# Side-chain swaps in a minibinder against a bacterial CBS domain-containing protein

The target was a bacterial CBS domain-containing protein.

Target sequence: MRIAEVMTSDVAVVRPRDSVRHAAQRMDALNIGSLPVCDGKRLVGMITDRDITVRVTAAGLDPEGTEVSAAMSQDVRWCWADDDVEEVSELMGEAQVRRIPVINAEKRLVGVVSLGDLSTQHAPGTTETLEEVSTPSAPDRSGRGP

Starting binder sequence: GPRLPFYGRTPDQVVAFLAERLPDRPEAEIRAHVEAEAKRGGSIAQLLQMLVPREDRKRLRAELKALQ

The two are predicted to dock like this:
């Protein structure tokens, strides 16, 4: 099964020169914690609610006067639309990420895939990915009950 | 314990492993990708997606895991 078959193709994005306030408003309205940053059709970064908190708010910068490019991460995790679901599950676990932008052969953003998309849509590696994201020592389970 | 970048291999070991198995790729290209990936946290899956034809990725990942 290919990523293109399970991804969300209607992707909300922001541009590098958008304000951080605009990005935060989009995150709030969509109830998501991260947005791809695109310059035209190309993916150039990701901006997260943590980026805004640490790089803008904690730095005392004005969210309206700060551009997304000043706070975003350029070290982006991504996958190909033609990648196999199991391979992307491995990547999510290795990189400890829950959402990954999807690009096509022309390196244009065409979607986003989440752990939820993989779990719902026949991702045989989903159990392994969830375990990796949770850290092995965190089993978390917790369940030590009294 | 914590997950080890590159399954505990050094960047040089990963470059050597890939160069042996990808003779059509210049070693300088392989090294550039491995060094960039080391800065991101050392995901073998990401390297294989970038450098290796899809049909060979599962096998090469298993071979790299098996190295001592």

All structures and effects on binding reported here came from computation, not experiment.

## p.Gly1Ser and p.Arg61Asn

The starting binder was the first parent. Its Gly1 had no stable contact, while Arg61, in helix 4, rested against target Glu90. Basically, these swaps pushed predicted binding sharply downward. No reliable pose emerged. Short, neutral asparagine may have suited the acidic surface poorly, although the swaps were not separated.

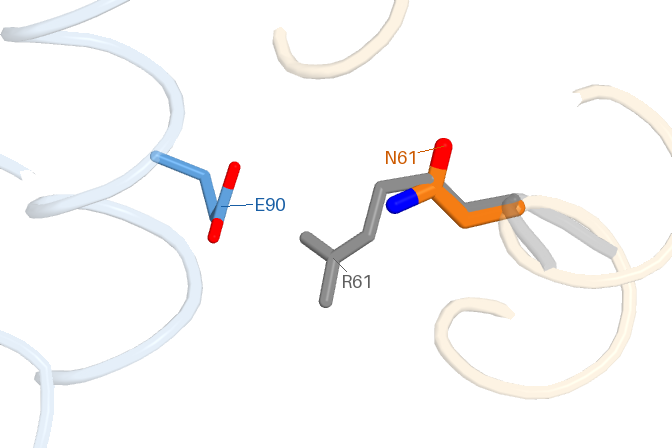
p.Arg61Asn overlaid on the parent's pose near Glu90, with the old side chain gray, the new one orange and target residues blue. Here and below, any dashes link polar atoms that lie close in one sampled model; a bond that most other predictions lack is treated as absent in the text.

## p.Arg3Phe and p.Gln46Tyr

Binder loop residue Arg3 lay against target Glu94 and hydrogen-bonded to its backbone. Gln46, in helix 3, bonded to the target's Trp78 backbone and touched Leu91. What the swaps did to predicted binding was weaken it.

Phe3 still touched Glu94, and Tyr46 met target Arg77, Trp78 and Leu91, but both hydrogen bonds disappeared. Binder Gln49 also traded its bond to target Trp80 for one to Trp78. Aromatic packing apparently did not compensate for the disturbed polar contacts.

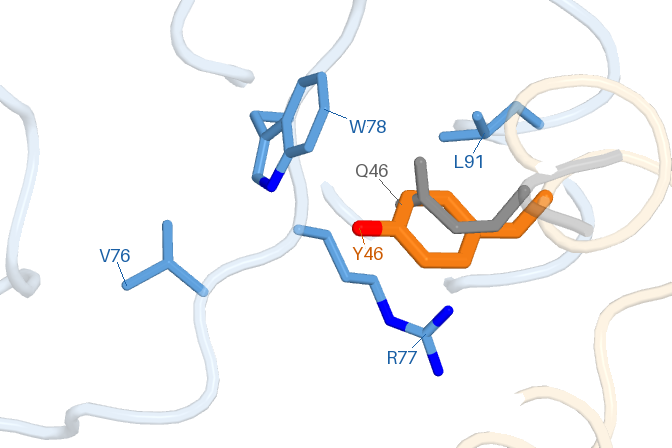
p.Gln46Tyr with target Arg77, Trp78 and Leu91.

## p.Arg3Tyr and p.Glu37Arg

Binder Arg3 engaged target Glu94, and Glu37, in helix 2, formed a salt bridge with target Arg77. When these swaps were applied, modelled contact with the target weakened greatly. The mutant could not be placed with confidence. Reversing the charge facing Arg77 plausibly replaced attraction with repulsion, though Tyr3 may have contributed.

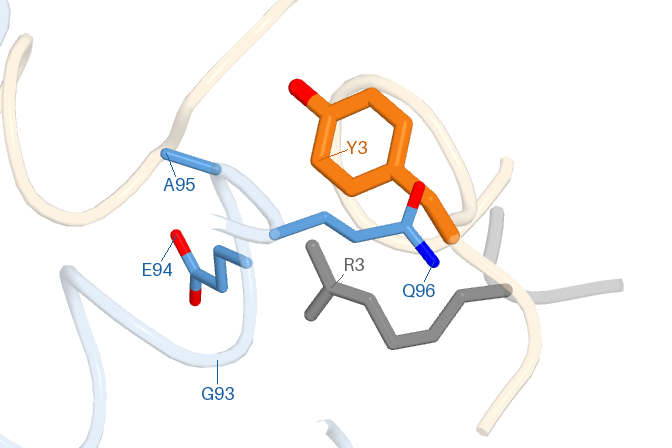
p.Arg3Tyr with target Gly93, Glu94, Ala95 and Gln96.

## p.Met50Phe and p.Arg61Tyr

Binder Met50, in helix 3, packed against target Trp78, and Arg61 against target Glu90. The doubly aromatic mutant lost predicted affinity. Its pose was uncertain, but rigid rings may have fitted less well than the flexible chains they replaced.

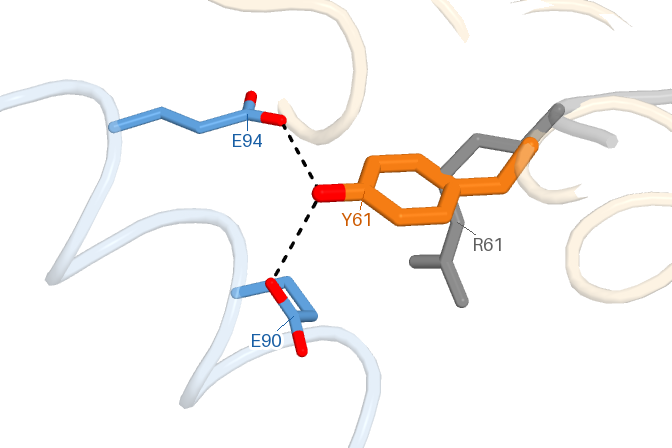
p.Arg61Tyr with target Glu90 and Glu94.

## p.Ser43Val and p.Gln49Val

Binder Ser43, in the loop before helix 3, hydrogen-bonded to target Glu94. Gln49, within that helix, bonded to target Asp83 and, through its backbone, to Trp80. Basically, the two valines pushed predicted binding upward, and this mutant became the parent.

Val43 nestled against target Arg77, Glu94 and Ala95, while Val49 met Trp78 and kept the backbone bond to Trp80. Binder Arg3 also gained a salt bridge with target Glu132. Compact nonpolar packing probably outweighed the lost side-chain hydrogen bonds, though neither valine could be credited alone.

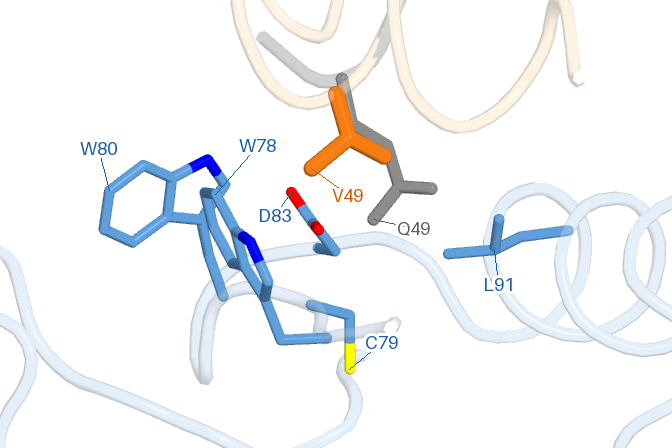
p.Gln49Val with target Trp78, Trp80, Asp83 and Leu91.

## p.Glu37Asp and p.Arg40Lys

In binder helix 2, Glu37 paired with target Arg77. Arg40 touched target Asp75 and Arg77 and made a backbone hydrogen bond to the latter, placing two positive charges close together. What these conservative swaps did to predicted binding was strengthen it, and both were carried forward.

Asp37 kept the salt bridge, and Lys40 kept the packing and backbone bond without the close like-charge approach. Reduced repulsion may explain the gain, which came despite binder Arg3 losing its bridge to target Glu132.

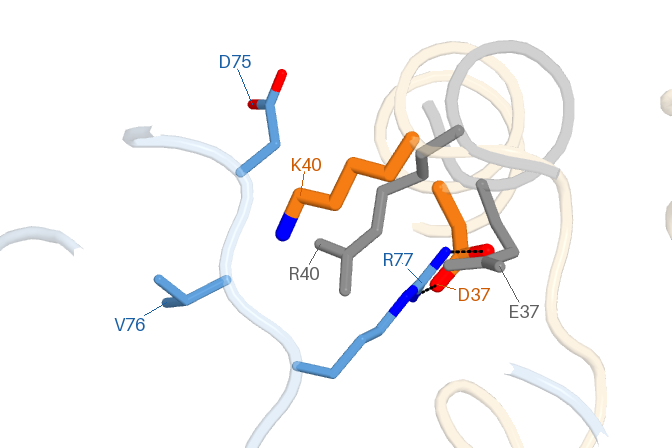
p.Arg40Lys and p.Glu37Asp with target Asp75, Val76 and Arg77.

## p.Ala45Met and p.Arg61Pro

Binder Ala45, early in helix 3, sat against target Leu91 and made a backbone hydrogen bond to Glu94. Arg61 touched target Glu90. With both swaps applied, modelled binding fell steeply, leaving no dependable pose. Methionine may have crowded a tight site, and proline, which lacks an amide hydrogen, may have disrupted helix 4.

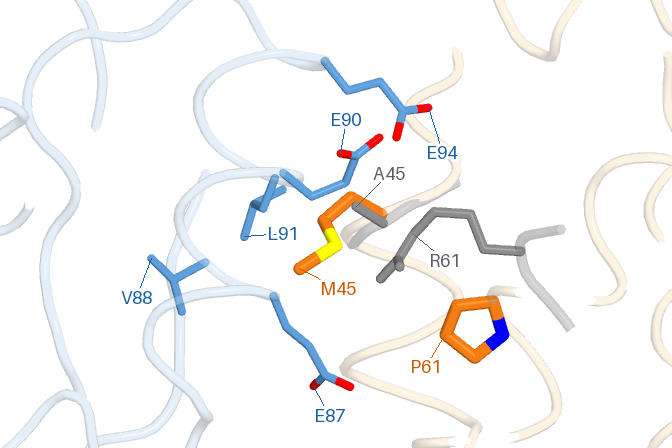
p.Ala45Met and p.Arg61Pro overlaid on the parent's pose near target Glu87, Glu90, Leu91 and Glu94.

## p.Ile44Lys and p.Arg54Tyr

The backbone of binder Ile44, in helix 3, bonded to target Glu94. Arg54, in helix 4, formed a salt bridge and hydrogen bond with target Asp82 and touched Asp84 and the like-charged Arg2. This mutant lost much of its predicted affinity, and its placement was unresolved. Removing the charge facing the aspartates was one possible cause, and introducing one at nonpolar position 44 was another.

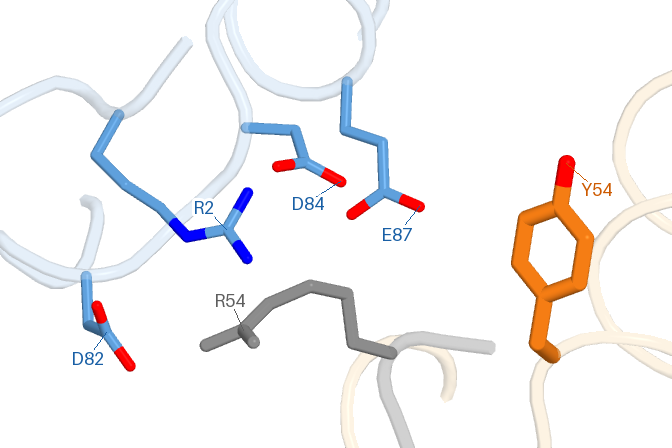
p.Arg54Tyr overlaid on the parent's pose near target Arg2, Asp82, Asp84 and Glu87.

## p.Arg3Ser and p.Arg54Ser

In this parent, binder Arg3 bonded to the target's Gly93 backbone and touched Glu94, while Arg54 paired with target Asp82. Basically, the serines drove predicted binding far downward. No credible complex was obtained. Losing two long, positive side chains probably reduced both reach and attraction to an acidic surface.

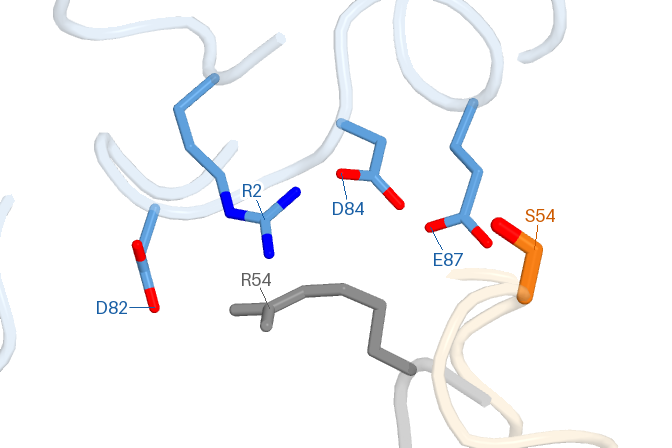
p.Arg54Ser overlaid on the parent's pose near target Arg2, Asp82, Asp84 and Glu87.

## p.Arg57Asn and p.Lys58Arg

In binder helix 4, Arg57 formed salt bridges with target Asp83 and Glu87, whereas Lys58 only grazed Glu87. What the swaps did to predicted binding was weaken it severely. The pose was unreliable. Because position 58 kept its charge, loss of the Arg57 bridges seemed the likelier cause.

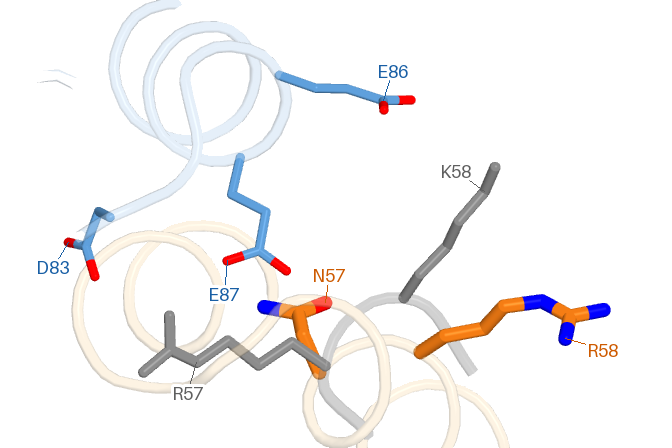
p.Arg57Asn and p.Lys58Arg overlaid on the parent's pose near target Asp83, Glu86 and Glu87.

## p.Tyr7Arg and p.Leu48Phe

Binder Tyr7, in the N-terminal loop, lay against target Glu94 and hydrogen-bonded to it. Leu48, in helix 3, had no persistent target contact. When these swaps were applied, modelled contact with the target strengthened, and the mutant became the parent.

Arg7 still touched Glu94 and added salt bridges with target Glu90 and Glu132. Binder Arg54 gained a bridge to target Asp83 and escaped the close approach to target Arg2. Better charge matching was the likely reason, although Phe48, which made no lasting target contact, could have acted through the binder's fold.

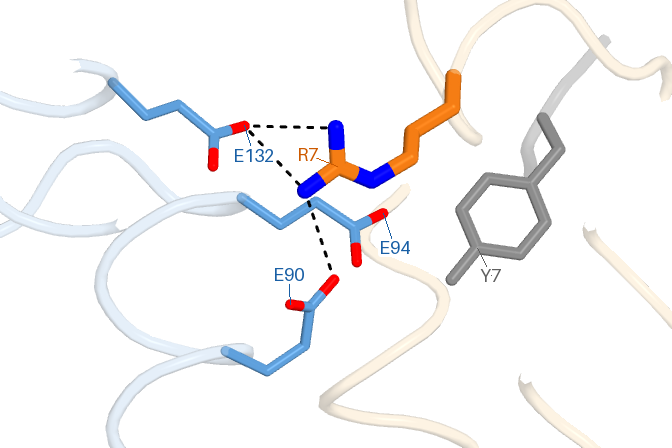
p.Tyr7Arg with target Glu90, Glu94 and Glu132.

## p.Pro2Gln and p.Gln46Ser

Binder Pro2 brushed target Ser137. Gln46 bonded to the target's Trp78 backbone and packed against Trp78 and Leu91. The resulting mutant suffered a large loss of predicted affinity.

Gln2 found no stable partner, and Ser46 bonded to target Arg77 instead of Trp78. The binder shifted, breaking the contacts of its Arg7 and Ile44 with target Glu94. As with the earlier tyrosine, the missing Trp78 bond suggested that glutamine helped hold helix 3 in position.

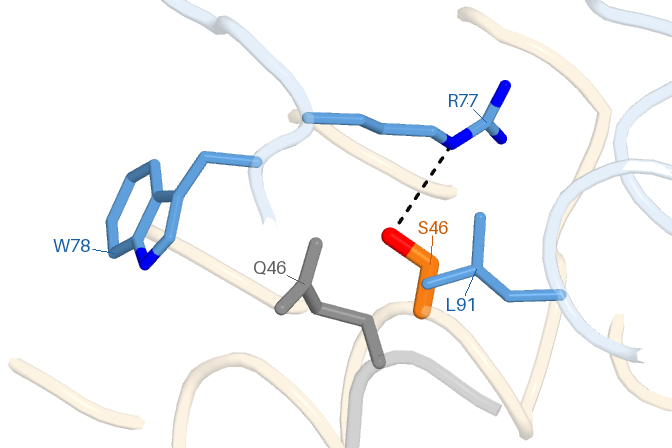
p.Gln46Ser with target Arg77, Trp78 and Leu91.

## p.Phe6Ile and p.Lys40Phe

Binder loop residue Phe6 made only glancing contact with target Glu94. Lys40 touched target Asp75 and made a backbone bond to Arg77. Basically, this pair pushed predicted binding steeply downward, and no trustworthy pose remained. A neutral ring may have suited Asp75 poorly, or Phe6 may have supported its own loop.

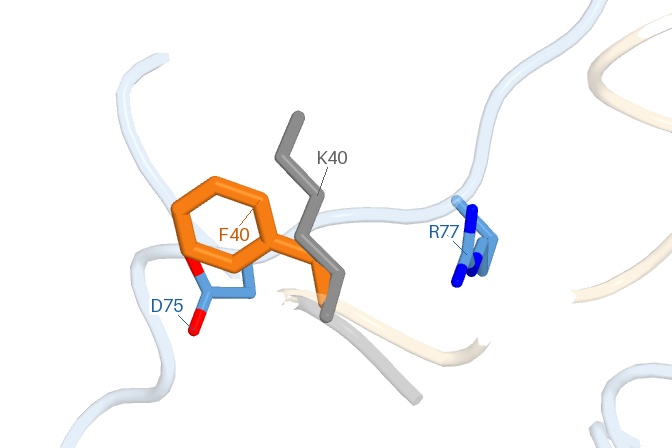
p.Lys40Phe overlaid on the parent's pose near target Asp75 and Arg77.

## p.Gly1Lys and p.Gly41Ala

Binder Gly1 skimmed target Ser137, and Gly41, just after helix 2, skimmed target Arg77. What replacing these glycines did to predicted binding was weaken it.

Lys1 lightly touched target Gln96, and Ala41 stayed near Arg77. Binder Arg61 gained a bridge to target Glu90, but Lys40 lost its backbone bond and Arg7 its bridge to target Glu132. The turn at position 41 may have needed glycine's backbone freedom.

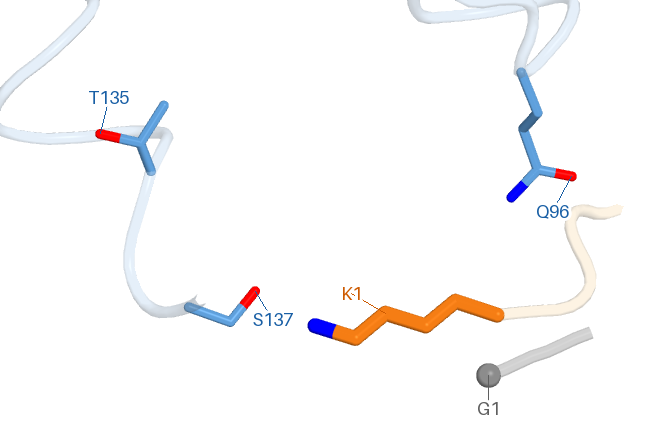
p.Gly1Lys with target Gln96, Thr135 and Ser137.

## p.Phe6Val and p.Met50Ile

Binder Phe6 lay at the edge of target Glu94, and Met50 rested on target Trp78. When both were replaced, modelled contact weakened drastically and the binding position became uncertain. Branched isoleucine, like phenylalanine earlier, may have lacked methionine's ability to mould around tryptophan, but Val6 could also have been responsible.

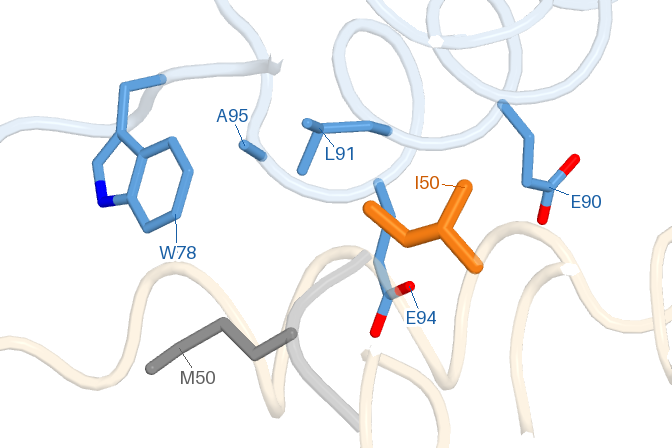
p.Met50Ile overlaid on the parent's pose near target Trp78, Leu91, Glu94 and Ala95.

## p.Phe6Pro and p.Arg7Phe

Binder Phe6 grazed target Glu94, while Arg7 packed against it and bridged target Glu90 and Glu132. This mutant lost a great deal of predicted affinity. Neither new residue held a target contact. Loss of the positive charge probably mattered, and proline may also have redirected the loop.

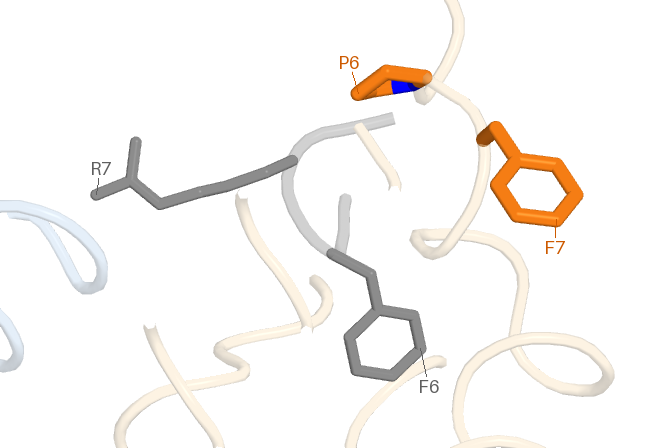
p.Arg7Phe and p.Phe6Pro, with the parent overlaid on the mutant's pose and no target residue near enough to draw.

## p.Asp37Lys and p.Lys40Gln

Binder Asp37 paired with target Arg77, and Lys40 touched target Asp75 while bonding to Arg77 through its backbone. Basically, the swaps sent predicted binding a long way down.

Lys37 paired with Asp75 instead, and Gln40 kept the packing but lost the backbone bond. Binder Arg7 and Arg54 also lost their respective bridges to target Glu132 and Asp83. The new ion pair apparently could not replace the hold on Arg77.

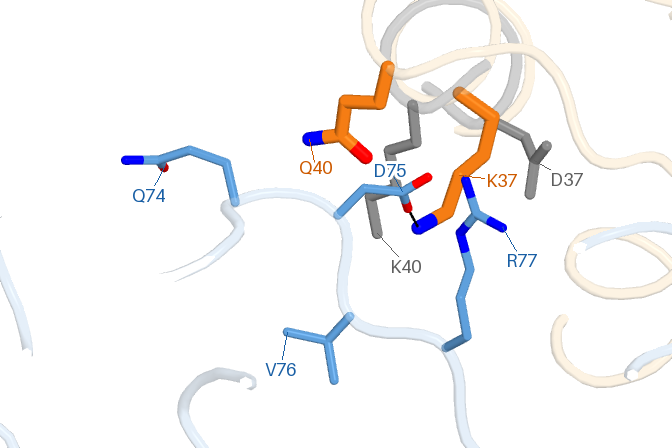
p.Lys40Gln and p.Asp37Lys with target Gln74, Asp75, Val76 and Arg77.

## p.Arg3Lys and p.Arg61Lys

Binder Arg3 bonded to the target's Glu94 backbone and touched Gln96. Arg61 bridged target Glu87 and touched Glu90. What the lysines did to predicted binding was leave it about the same, and the parent was retained.

Lys3 kept only the Gln96 contact, Lys61 paired with Glu90, and binder Arg7 lost its bridge to target Glu132. Preserving positive charge seemed to matter more than these particular bonds.

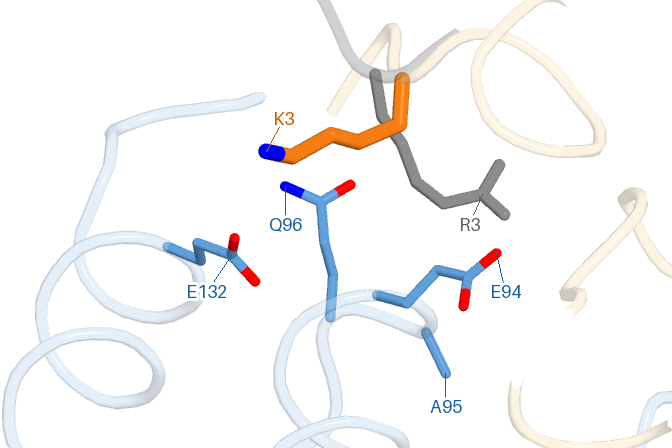
p.Arg3Lys with target Glu94, Ala95, Gln96 and Glu132.

## p.Phe6Arg and p.Gly41Tyr

Binder Phe6 and Gly41 made marginal contact with target Glu94 and Arg77, respectively. When these swaps were applied, modelled binding dropped sharply, with no convincing pose. Such slight contacts did not explain the loss, which may have reflected altered loop shapes.

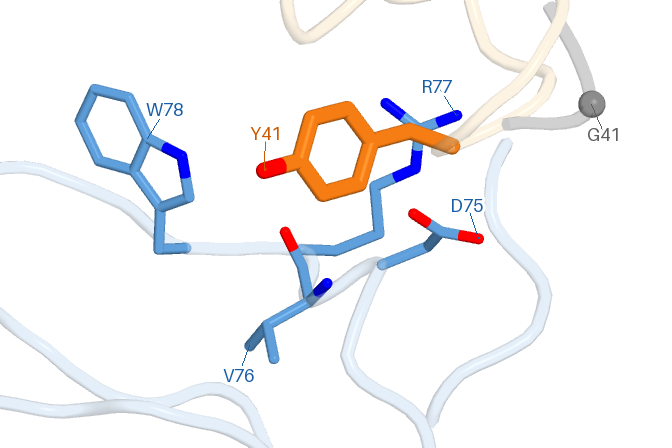
p.Gly41Tyr overlaid on the parent's pose near target Asp75, Arg77 and Trp78.

## The resulting design

The best design carried p.Tyr7Arg, p.Glu37Asp, p.Arg40Lys, p.Ser43Val, p.Leu48Phe and p.Gln49Val. Its predicted binding far exceeded that of the starting binder, and its interface was modelled with confidence.

Final binder sequence: GPRLPFRGRTPDQVVAFLAERLPDRPEAEIRAHVEADAKKGGVIAQLFVMLVPREDRKRLRAELKALQ

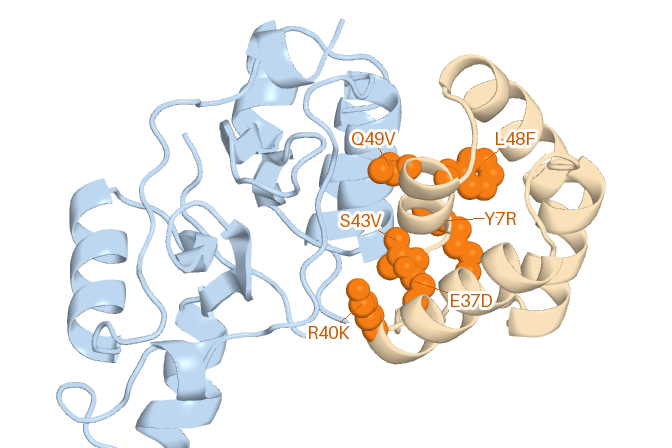
The final complex, with the target pale blue, the binder pale orange and side chains differing from the start as orange spheres.

## What the predictions favored

Because swaps came in pairs, preferences at single positions remained inferences. The predictions favored a snug centre against target Trp78, Leu91 and Ala95, supplied by compact binder Val43, Ala45 and Val49 and flexible Met50. Hydrogen bonds appeared to align this centre, linking binder Gln46 to the target's Trp78 backbone, and the backbones of binder residues 44 and 45 to Glu94 and of residue 49 to Trp80.

Around it, the predictions favored complementary charge. Binder Arg7 faced target Glu90 and Glu132, and Arg54, Arg57 and Arg61 lined target Asp82, Asp83, Glu87 and Glu90. Lysine was tolerated at binder positions 3 and 61. Target Arg77 was best met by an acid at binder position 37, with lysine at 40.

The predictions argued against neutralizing these charges, reversing position 37, replacing Gln46 or Met50, and enlarging Ala45. They also favored keeping binder Phe6 and Gly41, since every mutant that replaced either fared worse despite their minimal contact with the target.